Designing a minibinder against an actinomycete glyoxalase

How does a small protein hold on to a surface where greasy and charged side chains lie side by side? This site, on a glyoxalase from Actinomycetes, mixes methionines and aromatic rings with aspartates, glutamates and arginines. Covering the nonpolar groups releases water, which is favorable, but covering a charge is costly unless the binder supplies a partner for it.

The target has this sequence: MPAITSRDVAAAEALYCGILGLEVAMRDEDSGFRMLRSPSNPSAQLVINDDGAVALPPGLVIDVGEAGEVDRVHASVSGMGLPVVDALSTRDWGIRRFSFVDTQGVCVTVVAHESPAERSPEAN

We start from this 85-residue minibinder: QNLLEAIYMLSKKKPKIYVKDDKGKISKKELVDVIYKMMYELHAYGLEYKEGKERRLTFNKNGKEYKIKSILKNGNYEFEIKRVK

This is the structural model for those sequences.
């Protein structure tokens, strides 16, 4: 999922919806977060977020299918010496994620949803 | 499928879901799909809930529009969902 940041999320939304014909798929009314979607190709989506105090917001969010794959990718990224800028963790709602900066300077967030079966009684 | 069951098992306690001012009947599957997608995207982008603080969302799918009020109270999620279009 490509993502951009904006100092004026309403103006960015207006550009992509008004000029490029995207539609709001989801808007958080209590932050700057918007997800836009192409009506002709619903798999074509764009996230807009405010630039807030976040030093390096994600430019890409990639779902890798399972939480174990998130951990394997994290090990590979770390072994390559690429900067991990948001530590590997399980967030509330069972989201396993971390973020790194790729060789091109793009912040990539790697995510997967943990299934209930993946919530084994392993230690913290 | 068992998306609703997955939601229940991922929460420490069963979430409370309220349907309000429904312009059209919201199916159980539709309700689960909206909540799951919303919560997935928020948490994937690191937009987590603060205890006791309400979050309001607009969600659009298949020509339908929903307004959601959501809150984390004492470790439990509560959702109030209204279809407005």
């Amino acid at each position: 999922m490509p993502a951009i940041t904006s100092r004026d999320v309403a103006a960015a939304e207006a550009l992509y919806c008004g000029i490029l014909g995207l539609e709001v798929a989801m808007r958080d009314e209590d932050s700057g977060f918007r997800m836009l979607r192409s009506p002709s190709n619903p798999s074509a989506q764009l996230v807009i977020n405010d630039d807030g105090a976040v030093a390096l917001p994600p430019g890409l969010v990639i779902d890798v299918g399972e939480a174990g794959e998130v951990d394997r990718v994290h090990a590979s990224v770390s072994g390559m010496g690429l900067p991990v800028v948001d530590a590997l963790s399980t967030r509330d709602w069972g989201i396993r994620r971390f973020s790194f900066v790729d060789t091109q300077g793009v912040c990539v967030t790697v995510v997967a949803h943990e299934s209930p079966a993946e919530r084994s009684p392993e230690a913290n | 499928q068992n998306l609703l069951e997955a939601i229940y098992m991922l929460s420490k306690k069963k979430p409370k879901i309220y349907v309000k001012d429904d312009k059209g009947k919201i199916s159980k599957k539709e309700l689960v799909d909206v909540i799951y997608k919303m919560m997935y995207e928020l948490h994937a982008y690191g937009l987590e809930y603060k205890e006791g603080k309400e979050r309001r969302l607009t969600f659009n799918k298949n020509g339908k529009e929903y307004k959601i009020k959501s809150i984390l109270k004492n470790g439990n999620y509560e959702f109030e969902i209204k279809r407005v279009k």

Every structure and every effect on binding here is calculated, with nothing measured. In the starting model, the binder's second helix lies across the target's Met26, Phe33, Trp93 and Ile95, and its first helix reaches the target's His113 and Pro116. Its second strand pairs with the target's backbone between Ala25 and Glu29. Each mutant is made from the best design so far and compared with it.

We begin in the binder's second helix, with histidine 43 to glutamine. Predicted binding is unchanged. Histidine rests against the target's Asp92, Trp93 and Ile95, and glutamine stays in that neighborhood, making hydrogen bonds to Asp92 and the Trp93 backbone. Contacts with the target's His113 are lost, which may offset the new bonds. We keep histidine.

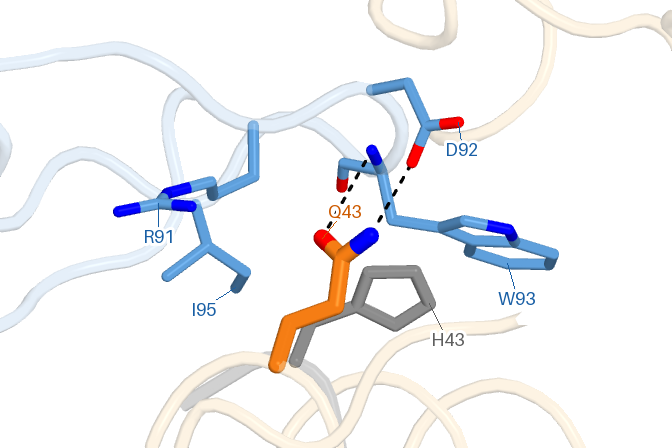
Histidine 43 to glutamine beside the target's Arg91, Asp92, Trp93 and Ile95, with the old side chain gray, the new one orange and target residues blue. Dashes in these pictures mark polar contacts in a single prediction; the discussion ignores those that don't recur across predictions.

The next mutant combines alanine 6 to arginine, glutamate 48 to leucine and phenylalanine 79 to leucine. There is no predicted gain or loss. Binder positions 6 and 79 let go of the target's Pro116 and Trp93, respectively, while Leu48 still lies against the target's Arg91 without the old salt bridge. Other binder residues move onto Trp93, perhaps compensating. None of these changes is kept.

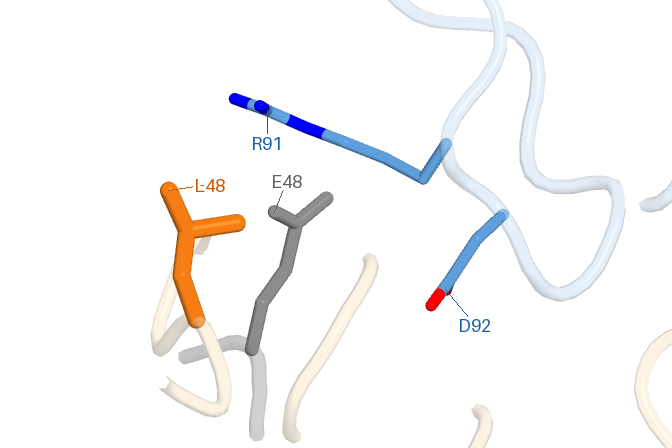
Glutamate 48 to leucine, near the target's Arg91 and Asp92.

What about glutamate 48 to aspartate, alone? Affinity is expected to stay about the same. The shorter acid in this binder loop keeps the salt bridge to the target's Arg91 but no longer packs against it. That extra packing seems to matter little, and glutamate stays.

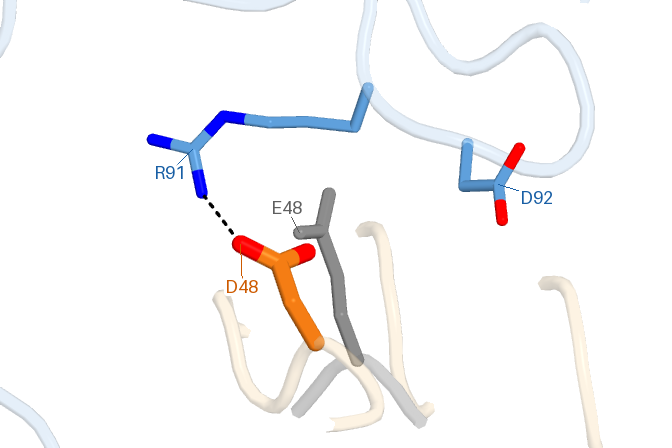
Glutamate 48 to aspartate, with the target's Arg91 and Asp92.

In the binder's first helix, leucine 10 to threonine leaves predicted binding unchanged. Leucine leans on the target's His113, whereas the smaller, more polar threonine meets its Pro116. This looks like an even trade, and we retain leucine.

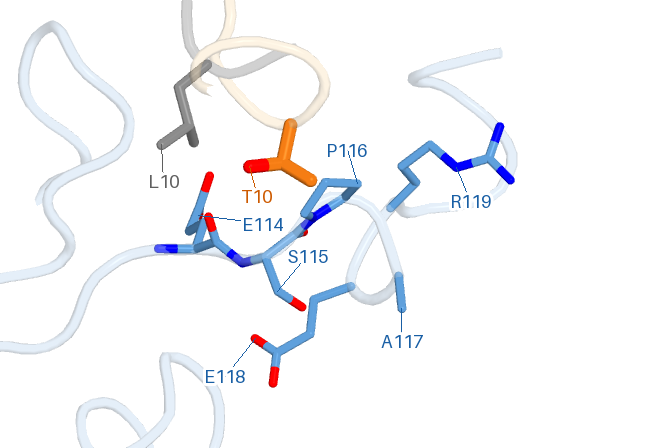
Leucine 10 to threonine near the target's Glu114 through Arg119, with the old binder overlaid on the new pose.

Back in the second helix, methionine 39 to tyrosine is expected to reduce affinity. Methionine packs against the target's Trp93, and tyrosine touches both Trp93 and Asp92. But the binder's Ile7 and His43 come off Trp93. The rigid ring may fit this shared space less well than a flexible methionine, which we keep.

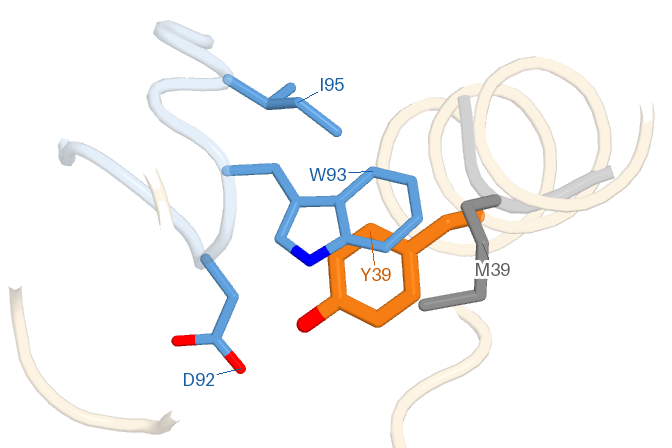
Methionine 39 to tyrosine, beside the target's Asp92, Trp93 and Ile95.

Now take alanine 6 to methionine, glutamate 41 to leucine and arginine 55 to phenylalanine together. The result is a predicted loss. The binder's Leu41 adds the target's Met1 to its existing neighbors, Met26 and Met35. However, position 55 gives up its salt bridge to the target's Asp28, and position 6 leaves the target's Pro116. The whole binder shifts, pulling its Met38 and Leu42 off Met26. We cannot single out a culprit, and the mutant is dropped.

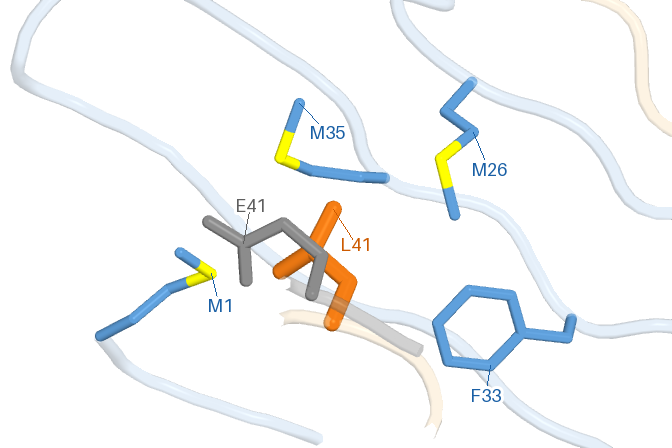
Glutamate 41 to leucine, among the target's Met1, Met26, Phe33 and Met35.

With isoleucine 35 to arginine, threonine 58 to valine and leucine 72 to methionine, predicted binding is reduced. The binder's Ile35 packed on the target's Trp93, and arginine finds no lasting partner. In the binder's second strand, Val58 preserves the backbone pairing with the target's Arg27 but lacks the hydroxyl that bonded to its Glu29. Position 72 was scarcely in contact to begin with. Either lost interaction could contribute, and we set this mutant aside.

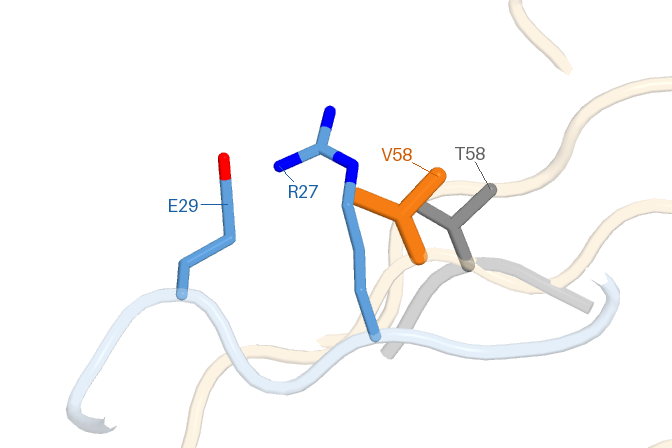
Threonine 58 to valine, opposite the target's Arg27 and Glu29.

Next comes leucine 42 to tyrosine, in the binder's second helix. Predicted binding is improved. Leucine packed only on the target's Met26. Tyrosine keeps that contact, extends to the target's Phe33 and Asp28, and forms a hydrogen bond with Asp28. It plausibly suits this spot because it offers a ring to the nonpolar neighbors and a hydroxyl to the acid. Some nearby contacts give way, including that of the binder's Leu57 with Met26, but this mutant becomes the best design so far.

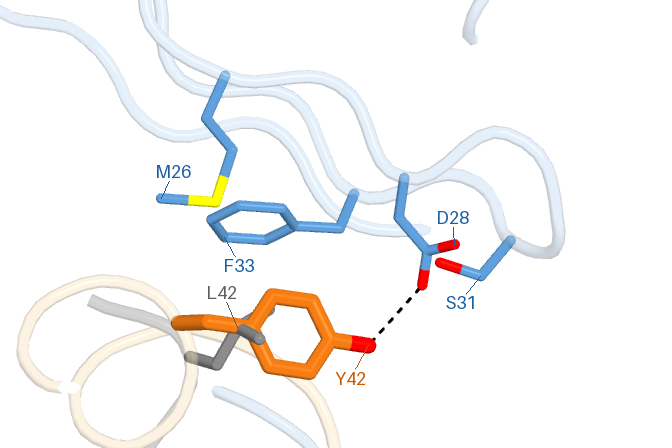
Leucine 42 to tyrosine, with the target's Met26, Asp28, Ser31 and Phe33.

On that background we make glutamate 41 to phenylalanine, leucine 47 to alanine and arginine 56 to tyrosine. The predicted loss is large. The binder's Phe41 still touches the target's Met35 and adds its Ala123, while the shortened residue 47 leaves the target's Ala55. In the binder's strand, Tyr56 maintains the backbone hydrogen bonds but cannot replace arginine's salt bridge to the target's Asp30. That charge pair may matter, though its effect is entangled with the other changes. All are discarded.

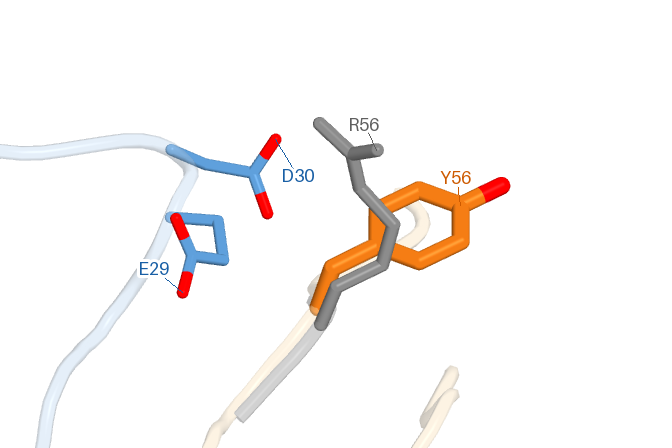
Arginine 56 to tyrosine, next to the target's Glu29 and Asp30.

Another mutant carries tyrosine 36 to aspartate, tyrosine 42 to methionine and glutamate 54 to tyrosine. It is expected to reduce affinity. Binder position 36 exchanges its packing and hydrogen bond with the target's His113 for a hydrogen bond to the target's Trp93. Position 54 only grazes the target's Asp30 either way. The binder's Met42, like the original leucine, reaches Met26 but misses Asp28 and Phe33 on the target. This fits our reading of Tyr42 without isolating it, and we keep the previous design.

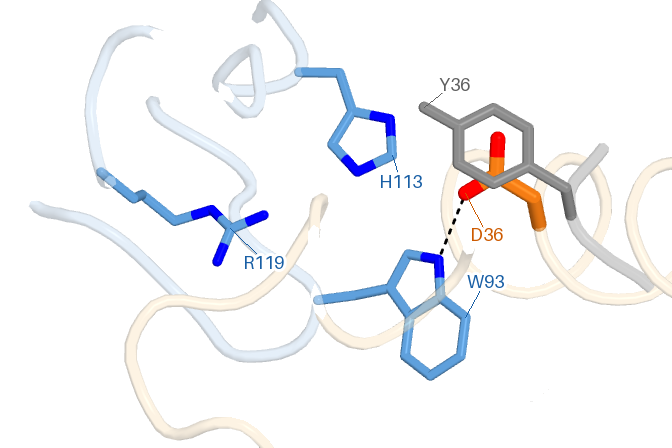
Tyrosine 36 to aspartate, near the target's Trp93, His113 and Arg119.

We return to histidine 43 to glutamine, now with the binder's Tyr42 next door. Predicted binding is again unchanged. Both side chains pack on the target's Asp92, Trp93 and Ile95, and the backbone bond to its Arg91 survives. Either polar residue appears to serve, so histidine remains.

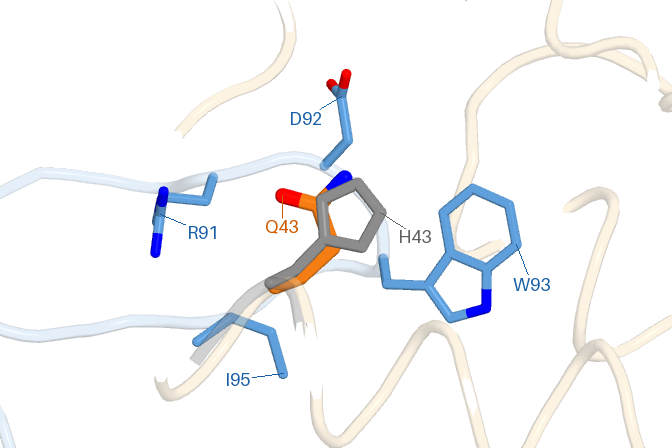
Histidine 43 to glutamine, with the target's Arg91, Asp92, Trp93 and Ile95.

At the binder's amino terminus, glutamine 1 to serine has no appreciable effect on predicted binding. Neither residue makes a persistent contact with the target, and the change is not retained.

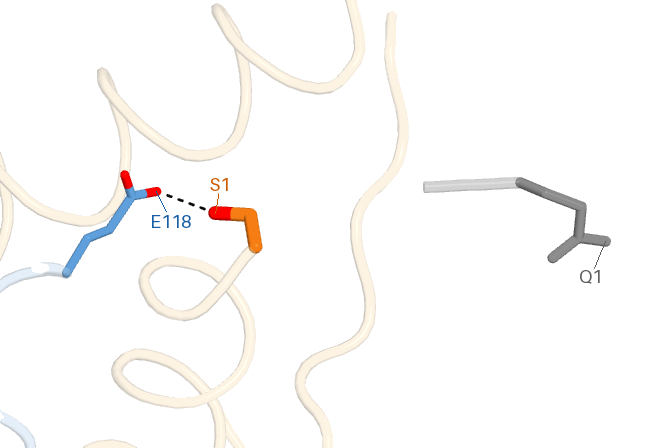
Glutamine 1 to serine and the target's Glu118, with the old binder superimposed on the new pose.

Combining leucine 31 to isoleucine, histidine 43 to glutamine and lysine 61 to histidine also leaves predicted binding unchanged. Binder position 31 stays clear of the target, and position 61 loses only a glancing contact with the target's Arg37. The binder's Gln43 holds the target's Asp92 and Ile95 but leaves its Trp93, which the binder's Tyr36 now touches instead of His113. The best design so far stands.

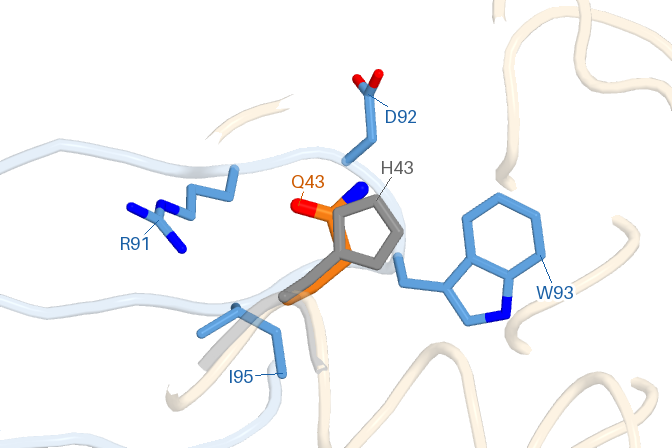
Histidine 43 to glutamine in the combined mutant, beside the target's Arg91, Asp92, Trp93 and Ile95.

Now consider aspartate 33 to leucine, glutamate in place of lysine 50, and lysine 61 to histidine. This set is expected to enhance affinity. None of the new side chains makes steady contact with the target, so their own contacts do not explain the gain. The differences appear in the binder's first helix, where Tyr8 meets the target's Pro116, Met9 meets its His113, and Lys13 forms a salt bridge with its Asp92. An indirect effect on how that helix sits is possible, but no single change can take the credit. We carry all three forward in the new best design so far.

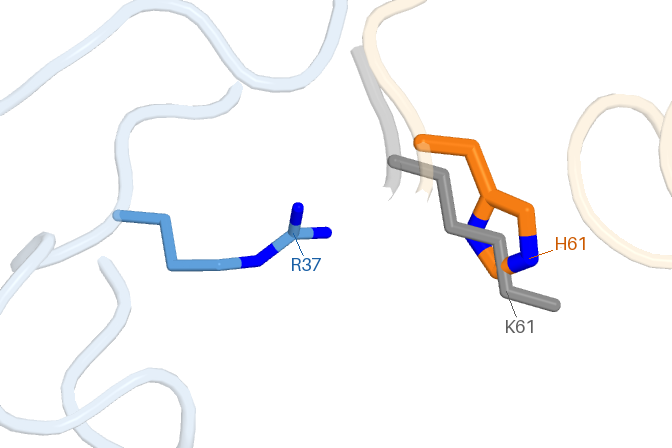
Lysine 61 to histidine, near the target's Arg37.

From there, methionine 39 to alanine gives a predicted loss. Alanine still touches the target's Trp93, but with far less side chain to offer, and the new contacts of the binder's Tyr8, Met9 and Lys13 disappear. Since tyrosine also did worse here, the position seems to favor a medium-sized, flexible, nonpolar residue. Methionine stays.

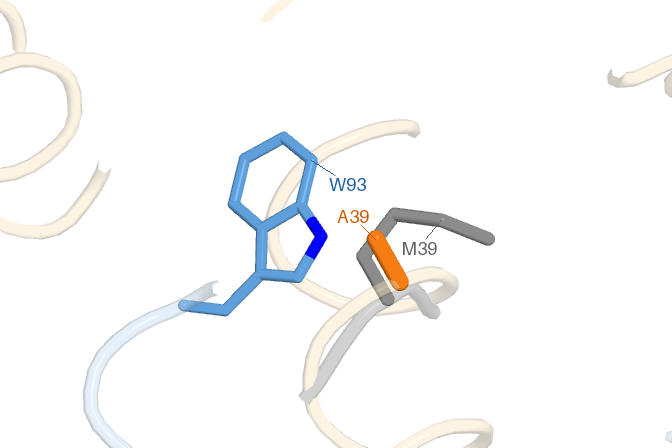
Methionine 39 to alanine, against the target's Trp93.

When we change glutamate 48 to proline, predicted binding is reduced. Both residues pack on the target's Arg91, but the binder's Ala44 loses the target's Ile95, and its first helix loses contacts with Trp93 and His113. Leucine was tolerated here in an earlier combination, so proline's constraint on the loop backbone is a likelier cause than the missing charge. We keep glutamate.

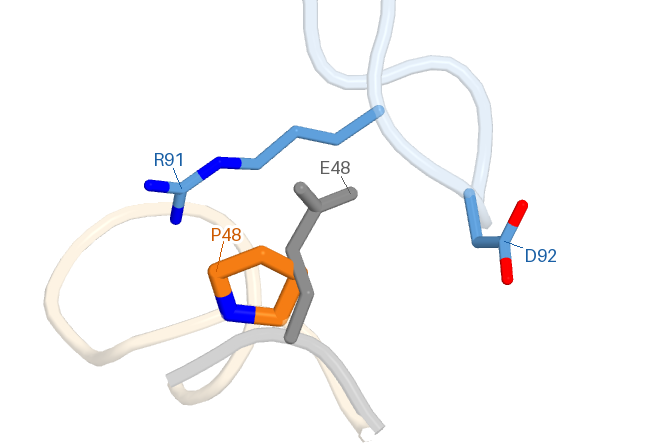
Glutamate 48 to proline, with the target's Arg91 and Asp92.

We next combine lysine 13 to arginine, glutamate 48 to phenylalanine and phenylalanine 59 to methionine. Predicted binding is sharply reduced. Although still positive, the binder's Arg13 keeps neither the salt bridge to the target's Asp92 nor the packing on its Trp93. Position 48 leaves the target's Arg91, and position 59 now only brushes the target's Met26. The binder settles in a different pose, so we cannot apportion the loss, and the mutant is rejected.

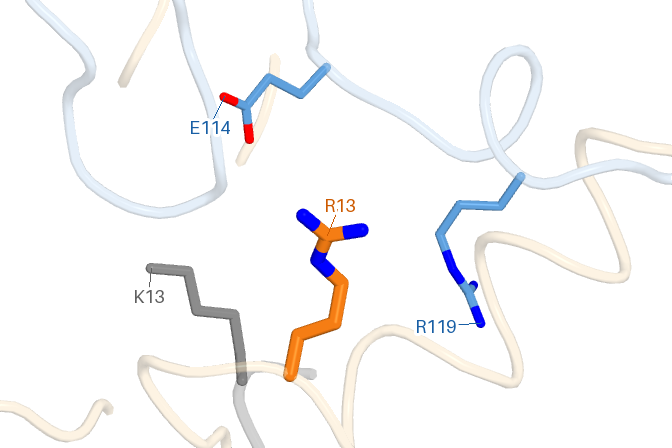
Lysine 13 to arginine with the target's Glu114 and Arg119, the old binder overlaid on the new pose.

Lysine 13 to glutamate, by itself, is expected to reduce affinity. Lysine pairs with the target's Asp92 and lies against its Trp93, while glutamate does neither. The binder's Tyr77 also loses its hydrogen bond to Asp92, and its Glu48 ends up close to that like charge. Lysine's charge and shape both seem useful here, since arginine did not hold these contacts either in the previous combination. Lysine stays.

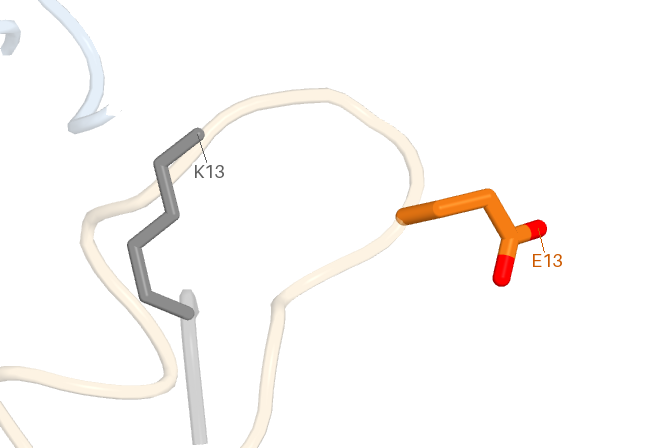
Lysine 13 to glutamate, with the old binder overlaid on the new pose and no target residue near enough to draw.

The best design overall therefore carries leucine 42 to tyrosine, aspartate 33 to leucine, lysine 50 to glutamate and lysine 61 to histidine. Its predicted binding is greatly improved over the start, and its interface is modelled with confidence.

Here is its sequence: QNLLEAIYMLSKKKPKIYVKDDKGKISKKELVLVIYKMMYEYHAYGLEYEEGKERRLTFNHNGKEYKIKSILKNGNYEFEIKRVK

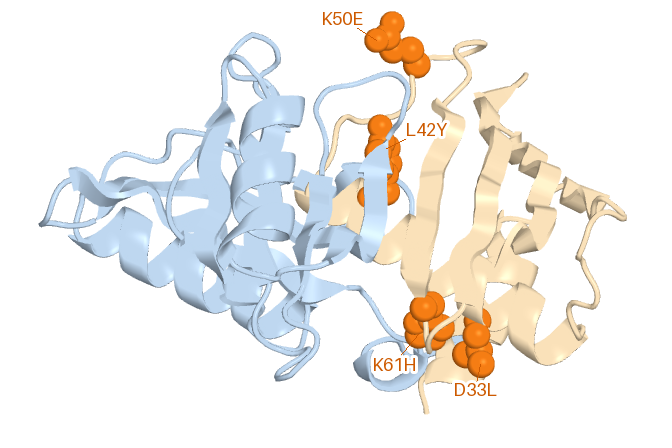
The whole final complex, with the target pale blue, the binder pale orange and the side chains that differ from the start as orange spheres.

So what does this target want? The predictions favor a helix that covers its nonpolar patches while giving the neighboring acids partners. The clearest case is tyrosine at binder position 42, spanning the target's Met26 and Phe33 and bonding to its Asp28. Around the target's Trp93, they favor methionine at binder position 39, with lysine at 13 pairing with the target's Asp92. The binder's Tyr40 and Tyr77 bond to the target's Asp63 and Asp92, and its Tyr45 covers a broad nonpolar patch, though these were never varied. Along the paired strand, the favored design keeps the binder's Arg56 for the target's Asp30, Thr58 for Glu29 and Phe59 for Met26, each tested only alongside other changes.

There appears to be latitude for histidine or glutamine at binder position 43, and for either acid at 48. The predictions argue against a bulky ring or a tiny side chain at 39, proline at 48 and an acid at 13. More tentatively, they discourage trading the strand's polar contacts for extra hydrophobic surface.